# Editing a nanobody against a Parabacteroides RelE/ParE toxin

The target is a type II toxin-antitoxin system RelE/ParE family toxin from Parabacteroides.

Target sequence: MAKIIEWTPTAQHNIEQITFFYQPLSSLYTAKLIRLLKASIDLLETNPQLGFVEPLLESCQVCFRSLVVGYYKIVYWIDRDIIYIAHIFDCRQSPDKLKEIAN

Starting nanobody, numbered sequentially: EVQLVESGGGTVQPGGSLRLSCEVSGTTFGILSLGWDRQAPGKQRELVATISSKGSTDYADSVKGRFAISRDKDKNTVYLEMNNLKPEDTAVYYCDVLRFNLPNVEFFDSWGQGTQVTVSS

Computed backbone of the complex, before any changes:
């Protein structure tokens, strides 16, 4: 049974910033990245536990999961029939920046 | 809803040229890029050329220097000029439109039915 995808305002901002940054540098890269993210999210709808439990966010009340897509993580959690996309995180950043999501 | 109609495919000898055309109709808001993909038998689909909404072009390494993508400024028509064609360029070529709808973070990746390009000696 497919889950409903909901994007947090932070995750929406993340994807907007990514596309804004890369589109003028390489529209080819941007198109490939967007397609890969969409394909990965489509897989989550029917395989919500595909991502691993995010060890950097273990202290949170919410059980965050991460699915690696290229240089990014889709950070999400599951609440009944809804998958909440919390962050599109660039893995080339310091892991400390990922911990800021808990705040 | 976006509709895409490709044309201009055919059979050519190695070293030959073809010009593909794609007419894009329907909703054009939120376009990130227009492009051309190809899929050879038994292979995965490959994005070979893109043109951004601002006109910036980009190409896969396998076709760089041989293919040129362009867009008619007054129409939603996209072209792919293919020169110095090689047998490995044989594929079905698809025109695509990638749109991004911000209010609900929706990605729309639309394709035409494709046009066959065959490069054979």
């Amino acid at each position: 049974m497919a889950k409903i995808i909901e994007w947090t305002p932070t995750a929406q901002h993340n994807i907007e910033q990514i596309t804004f940054f890369y589109q003028p540098l390489s529209s080819l890269y941007t198109a490939k990245l967007i397609r890969l993210l969409k394909a990965s999210i489509d897989l989550l709808e029917t395989n919500p536990q595909l991502g691993f439990v995010e060890p950097l966010l273990e202290s949170c009340q919410v059980c965050f999961r991460s699915l690696v897509v290229g240089y990014y993580k889709i950070v999400y959690w599951i609440d009944r029939d809804i998958i909440y996309i919390a962050h599109i995180f660039d893995c080339r950043q310091s892991p400390d920046k990922l911990k800021e999501i808990a705040n | 809803e976006v509709q895409l109609v490709e044309s201009g495919g055919g059979t050519v000898q190695p070293g030959g040229s073809l010009r593909l055309s794609c007419e894009v109709s329907g909703t054009t808001f939120g376009i990130l890029s227009l492009g051309w993909d190809r899929q050879a038998p038994g292979k995965q689909r490959e994005l070979v050329a893109t043109i951004s909404s601002k006109g910036s072009t980009d190409y896969a390494d396998s076709v760089k220097g041989r293919f040129a993508i362009s867009r008619d400024k007054d129409k939603n028509t996209v072209y792919l000029e293919m020169n110095n064609l090689k047998p490995e360029d044989t594929a079905v070529y698809y025109c695509d439109v990638l749109r991004f709808n911000l209010p609900n973070v929706e990605f729309f990746d639309s394709w035409g039915q494709g046009t066959q390009v065959t490069v054979s000696s």

All structures and binding outcomes here are computed, and none has been measured.

## Trial 1: Gln56, Val100, Ala103

The binder bearing glutamine in place of Ser56, valine in place of Phe100 and alanine in place of Pro103 is predicted to engage the target more tightly than the starting design does. In CDR2, Ser56 only grazes the target, whereas the longer Gln56 hydrogen-bonds to target Ser27. That may outweigh the packing on target Ile15 lost with Phe100 in CDR3, though no edit is tested alone. All three carry forward as the running best.

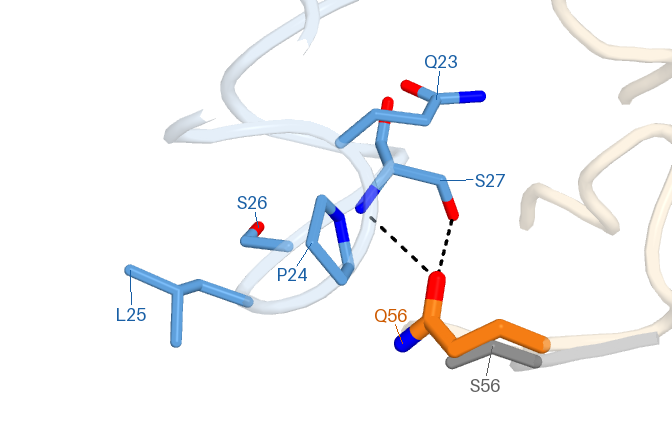
Glutamine (orange) in place of Ser56 (gray), beside target residues Gln23 to Ser27 (blue). The close-ups each come from a single predicted structure, whose polar contacts are dashed; some don't hold up in repeat predictions, and the text doesn't count them.

## Trial 2: Ile50, Ser56

There is reason to expect that isoleucine in place of Thr50 and serine in place of Gln56 make binding much weaker. Thr50, in CDR2, hydrogen-bonds to target Ser27 and the Leu28 backbone, which isoleucine's side chain cannot do. The Gln56 bonds and one from binder Asp58 also disappear, suggesting that a polar network unravels.

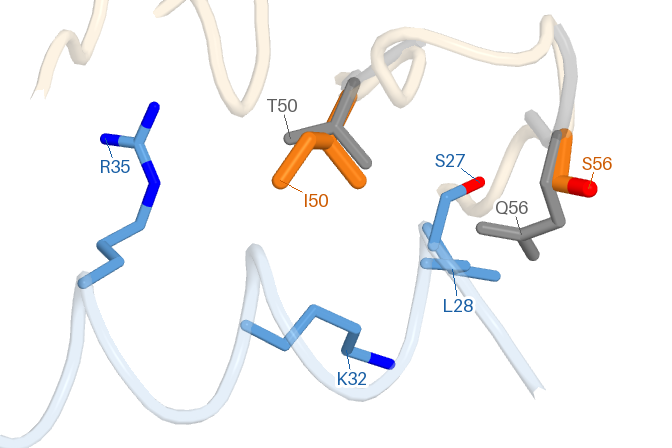
Ile50 and Ser56 near target Ser27 and Leu28, with the old binder laid onto the new pose.

## Trial 3: Thr32, Glu97, Met107

The variant with threonine in place of Leu32, glutamate in place of Val97 and methionine in place of Phe107 is one to drop: predicted binding is far worse. Leu32 in CDR1 normally rests against target Thr19 and Gln23, and Phe107 in CDR3 against Ile34 and Lys38. The variant cannot be placed reliably, so lost packing is only a possible cause.

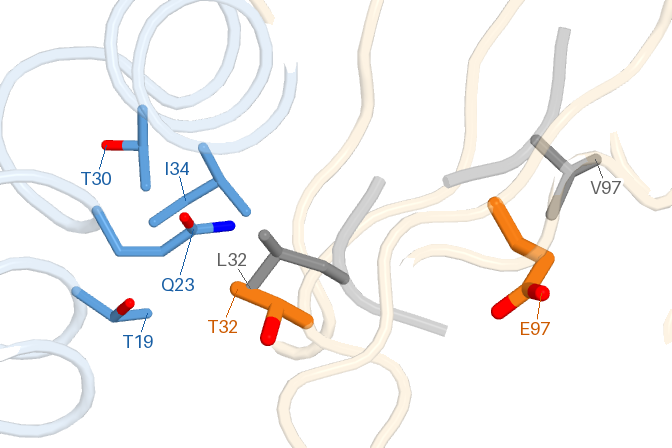
Thr32 and Glu97, with target Thr19, Gln23, Thr30 and Ile34.

## Trial 4: Ile50, Leu56, Glu97

With isoleucine in place of Thr50, leucine in place of Gln56 and glutamate in place of Val97, the binder is predicted to hold far less tightly than the running best. No dependable pose emerges. Both CDR2 edits remove hydrogen-bond partners of target Ser27, though the new charge at 97 could also contribute.

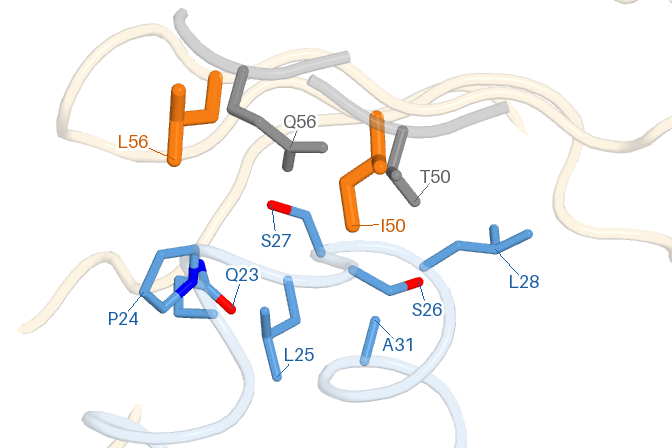
Ile50 and Leu56, with target Ser26, Ser27 and Leu28.

## Trial 5: Phe32, Phe59

Phenylalanine in place of both Leu32 and Tyr59 is expected to leave binding about the same. Phe32 keeps the backbone hydrogen bond to target Gln23 and extends its packing to Thr30 and Ile34, while either ring at 59 merely brushes target Leu28. The extra contact brings no evident benefit, and neither edit is kept.

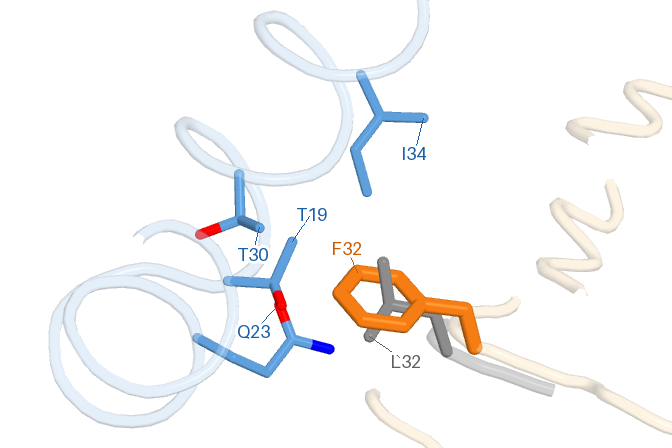
Phe32 among target Thr19, Gln23, Thr30 and Ile34.

## Trial 6: Pro58, Asn96, Trp109

The variant with proline in place of Asp58, asparagine in place of Asp96 and tryptophan in place of Asp109 is dropped, with far worse computed binding. Both CDR3 salt bridges to target Arg35 give way, to a hydrogen bond and to packing. Pro58 loses the aspartate's hold on target Ser26 and Leu28, and the pose changes, plausibly because two anchors loosen together.

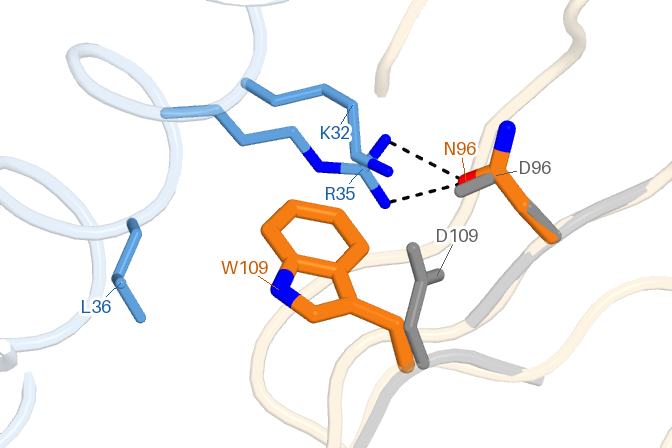
Trp109 and Asn96 near target Lys32 and Arg35, with the old binder laid onto the new pose.

## Trial 7: Tyr108, Ile109

The binder bearing tyrosine in place of Phe108 and isoleucine in place of Asp109 is predicted to engage more tightly than the running best. Ile109 trades a salt bridge for packing against target Arg35 and Lys38, whose long hydrocarbon stems can suit a nonpolar neighbor. Framework Asp37 pairs with Arg35, perhaps compensating for the lost charge. Tyr108 makes no lasting contact but could act indirectly. Both edits carry forward.

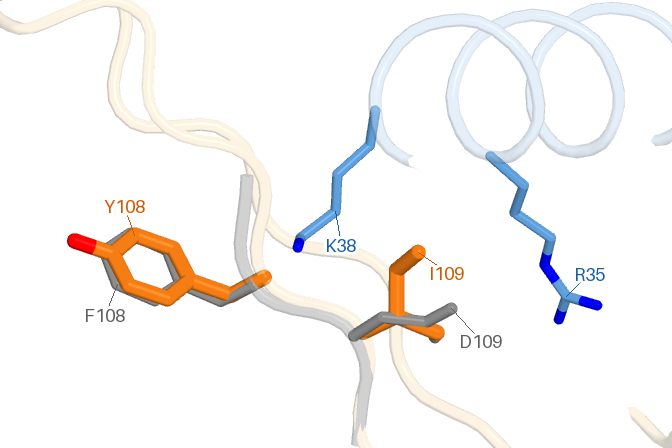
Ile109 and Tyr108, with target Arg35 and Lys38.

## Trial 8: Phe100, Pro103, Glu109

There is reason to expect much weaker binding from phenylalanine in place of Val100, proline in place of Ala103 and glutamate in place of Ile109. Glu109 forms a salt bridge with target Arg35 but gives up Lys38. Phe100 and Pro103 gain contacts with target Ile15 and Gln12 while binder Phe107 and Leu102 lose theirs, so the new contacts may displace more useful ones.

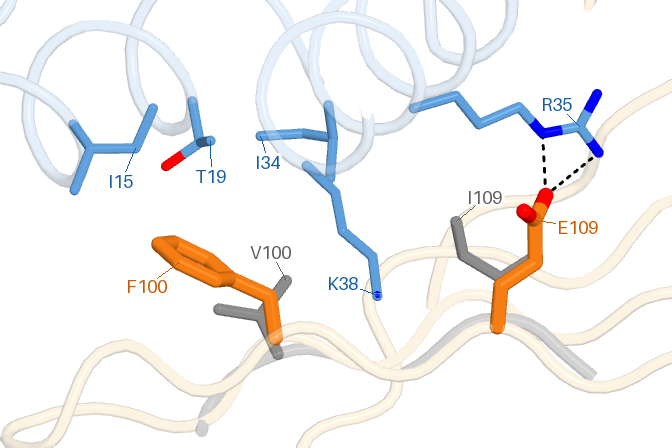
Glu109 and Phe100, with target Ile15, Thr19, Arg35 and Lys38.

## Trial 9: Asn52, Thr103, Glu109

The variant with asparagine in place of Ser52, threonine in place of Ala103 and glutamate in place of Ile109 is set aside, as predicted binding is worse. Asn52 and Thr103 add hydrogen bonds to target Gln23 and Gln12. These apparently cannot repay the loss of Leu102's bond to Gln12, Phe107's packing on target Ile15 and Ile109's on Lys38.

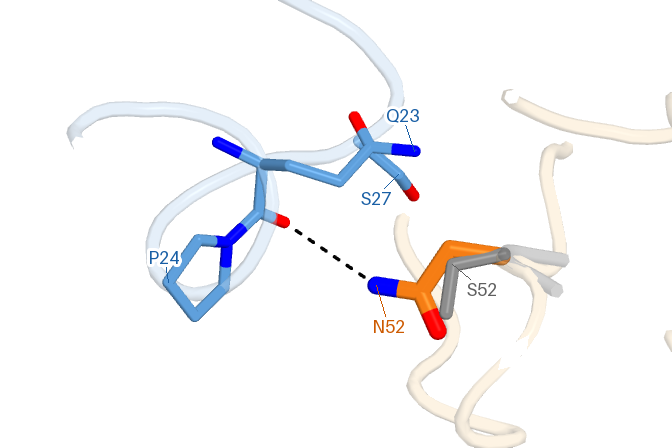
Asn52 beside target Gln23, Pro24 and Ser27.

## Trial 10: Leu51, Tyr102, His107

With leucine in place of Ile51, tyrosine in place of Leu102 and histidine in place of Phe107, the modelled binder engages far less tightly than the running best. The pose changes: His107 leaves target Ile15, Ile34 and Lys38 for Leu36 and Ser40, Tyr102 moves to target Leu43, and Leu51 has no stable partner. The more polar histidine may suit phenylalanine's site poorly.

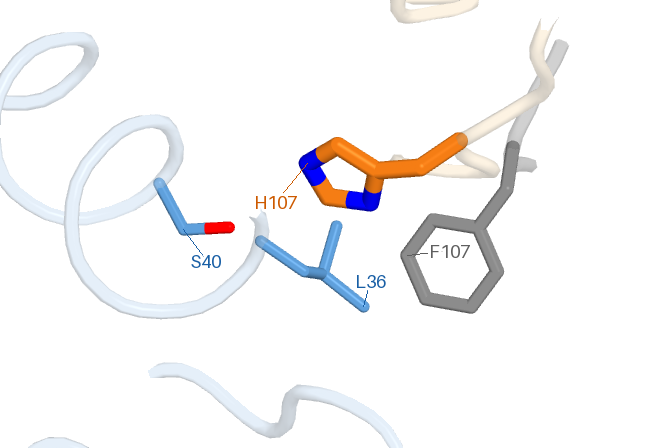
His107 near target Leu36 and Ser40, with the old binder laid onto the new pose.

## Trial 11: Lys59, Arg101, Pro104

Lysine in place of Tyr59, arginine in place of Asn101 and proline in place of Asn104 are expected to make binding stronger. Their own contacts do not explain it, since Lys59 only skims target Leu28 and the others touch nothing consistently. Binder Leu102 does gain packing on target Gln12 and Ile15, so CDR3 may be better shaped. All three carry forward.

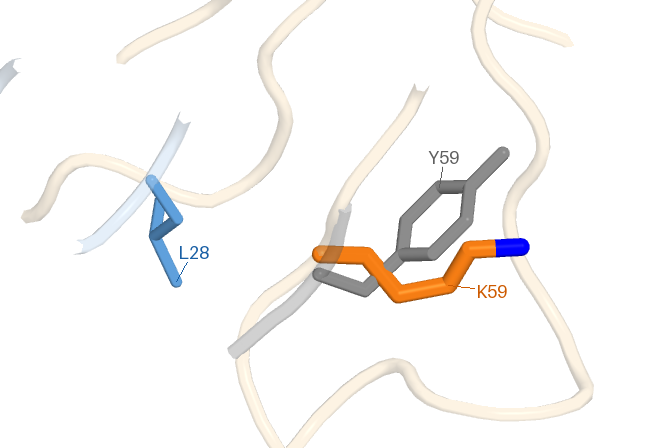
Lys59 beside target Leu28.

## Trial 12: Tyr59, Ala107

The variant with tyrosine in place of Lys59 and alanine in place of Phe107 is discarded, with far worse predicted binding. It has no trustworthy pose. Earlier designs dock with Tyr59, so suspicion falls on removing the ring that spans target Trp7, Ile15, Ile34 and Lys38.

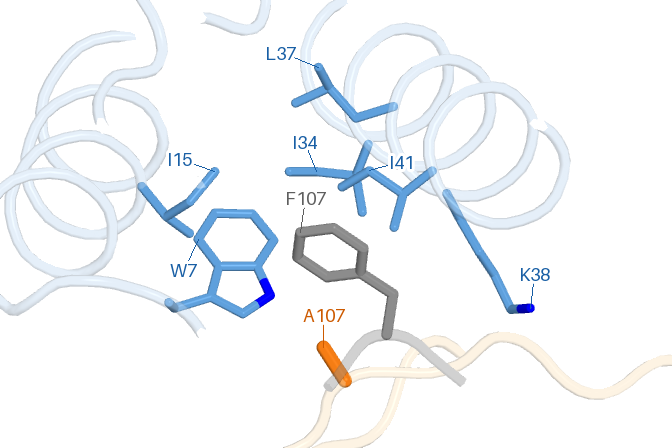
Ala107 laid onto the earlier pose, near target Trp7, Ile15, Ile34 and Lys38.

## Trial 13: His50, Ser96, Arg98

The binder bearing histidine in place of Thr50, serine in place of Asp96 and arginine in place of Leu98 is predicted to hold far less tightly than the running best. Its placement is uncertain. Leu98 ordinarily covers target Ala31 and Ile34, and adding positive charge there while removing an acidic partner of target Arg35 seems unfavorable. Thr50's hydroxyl goes too.

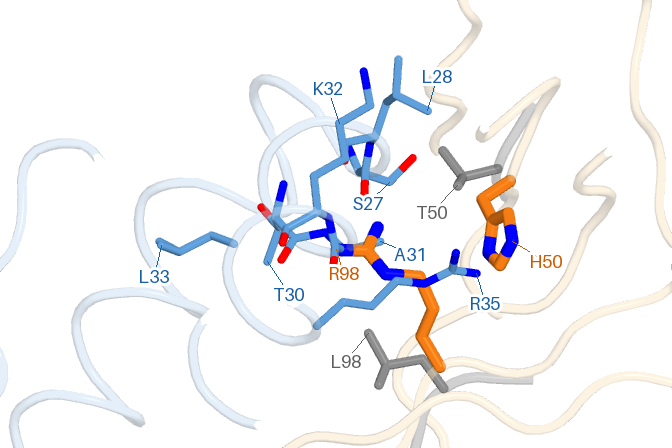
His50 and Arg98 laid onto the earlier pose, near target Ser27, Ala31 and Arg35.

## Trial 14: Arg32, Lys98, Asp102

There is reason to expect that arginine in place of Leu32, lysine in place of Leu98 and aspartate in place of Leu102 weaken binding greatly. No convincing pose results. All three leucines lie against the target, and burying charges there would probably carry a steep cost in lost hydration.

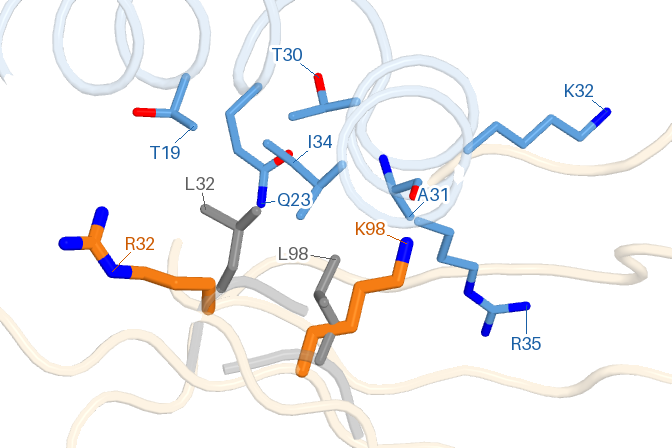
Arg32 and Lys98 laid onto the earlier pose, near target Thr19, Gln23, Ala31 and Ile34.

## Trial 15: Asp33, Met98, Val109

The variant with aspartate in place of Ser33, methionine in place of Leu98 and valine in place of Ile109 is dropped: computed binding is far worse. A new charge near target Gln23 and Ala31 could be responsible, as could altered packing along Ile34 to Lys38. With no reliable pose, the cause stays open.

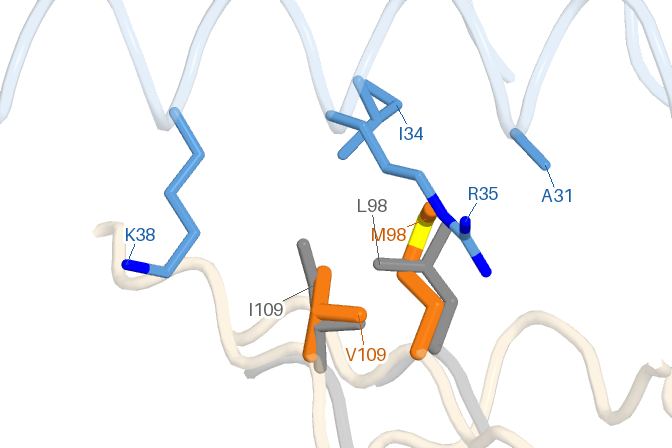
Met98 and Val109, with target Ala31, Ile34, Arg35 and Lys38.

## Trial 16: Thr32, Tyr58, Trp105

With threonine in place of Leu32, tyrosine in place of Asp58 and tryptophan in place of Val105, the binder is predicted to engage far less tightly than the running best. The pose is unresolved. Large rings may not fit where Asp58 bonds to target Ser26 and Leu28, or where Val105 meets target Trp7 and Gln12.

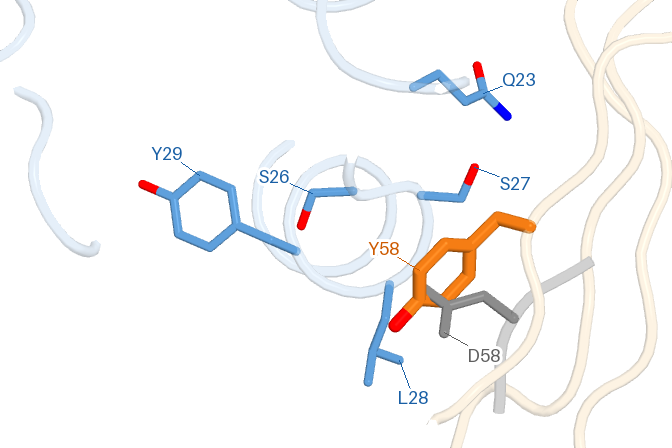
Tyr58 beside target Ser26, Ser27 and Leu28.

## Trial 17: Pro100, Trp107

Proline in place of Val100 and tryptophan in place of Phe107 are expected to make binding much weaker. Val100 hardly contacts the target, so proline might act by distorting CDR3, while tryptophan might overfill the site by target Ile15 and Ile34. There is no secure pose to check either idea against.

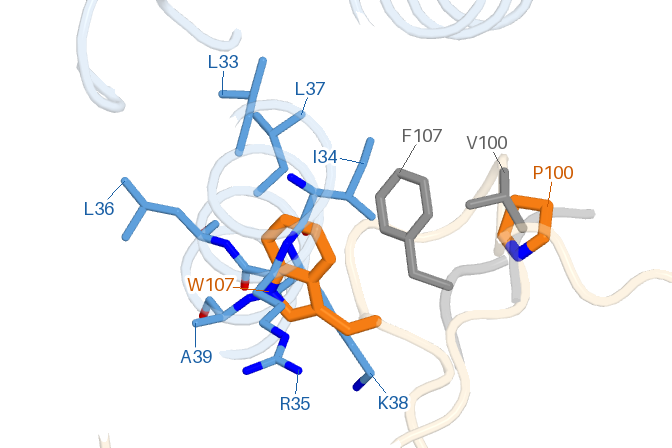
Trp107 and Pro100 laid onto the earlier pose, near target Ile34 and Lys38.

## Trial 18: Tyr58, Tyr102, Met105

The variant with tyrosine in place of both Asp58 and Leu102, and methionine in place of Val105, is rejected for far worse predicted binding. It finds no clear pose. Asp58's carboxylate is gone, and the larger CDR3 side chains may crowd the target between Trp7 and Glu16.

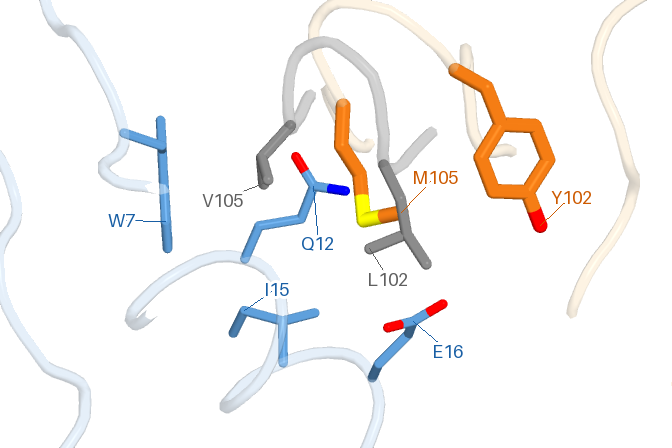
Tyr102 and Met105 laid onto the earlier pose, near target Trp7, Gln12, Ile15 and Glu16.

## Trial 19: Val50, Arg98, Trp109

The binder bearing valine in place of Thr50, arginine in place of Leu98 and tryptophan in place of Ile109 is predicted to hold far less tightly than the running best. Valine has threonine's shape but lacks its hydroxyl for target Ser27, while the other edits bring charge and bulk toward target Ile34 and Arg35. Any could contribute, and the pose is uncertain.

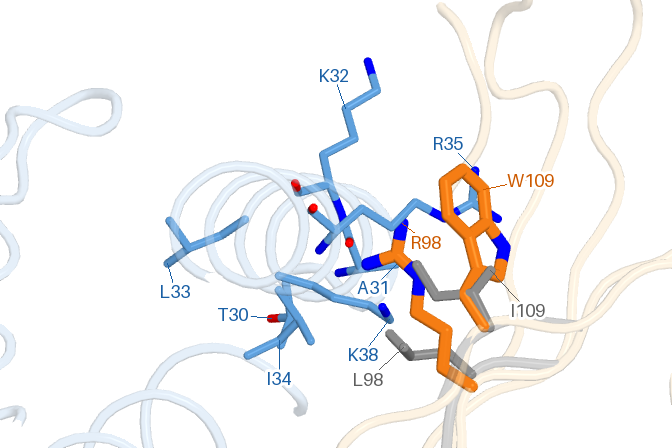
Arg98 and Trp109 laid onto the earlier pose, near target Ala31, Ile34, Arg35 and Lys38.

## The final design

The overall best comes from trial 11 and is predicted to bind far better than the start, with a confidently modelled interface. It carries Gln56, Lys59, Val100, Arg101, Ala103, Pro104, Tyr108 and Ile109.

Final sequence: EVQLVESGGGTVQPGGSLRLSCEVSGTTFGILSLGWDRQAPGKQRELVATISSKGQTDKADSVKGRFAISRDKDKNTVYLEMNNLKPEDTAVYYCDVLRVRLAPVEFYISWGQGTQVTVSS

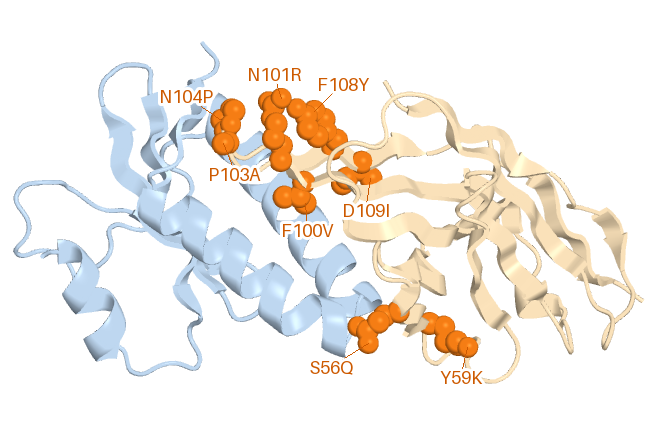
The final complex, with the target pale blue, the binder pale orange and the changed side chains as orange spheres.

## What this target wants from a binder

The predictions favor nonpolar side chains against the target's helices and Trp7: binder Phe107, Leu98, Leu102, Val105 and Ile109, with leucine or phenylalanine at 32. Around target Ser26 to Leu28 they favor compact hydrogen-bonding residues, binder Thr50 and Asp58. Target Arg35 is best served by acids at binder positions 37 and 96, with isoleucine alongside at 109.

They disfavor charges replacing the contact leucines, loss of the polar groups at 50 and 58, bulkier residues at 102 and 105, glutamate at 109 and every tested replacement of Phe107. Because edits always come in groups, each preference is an inference.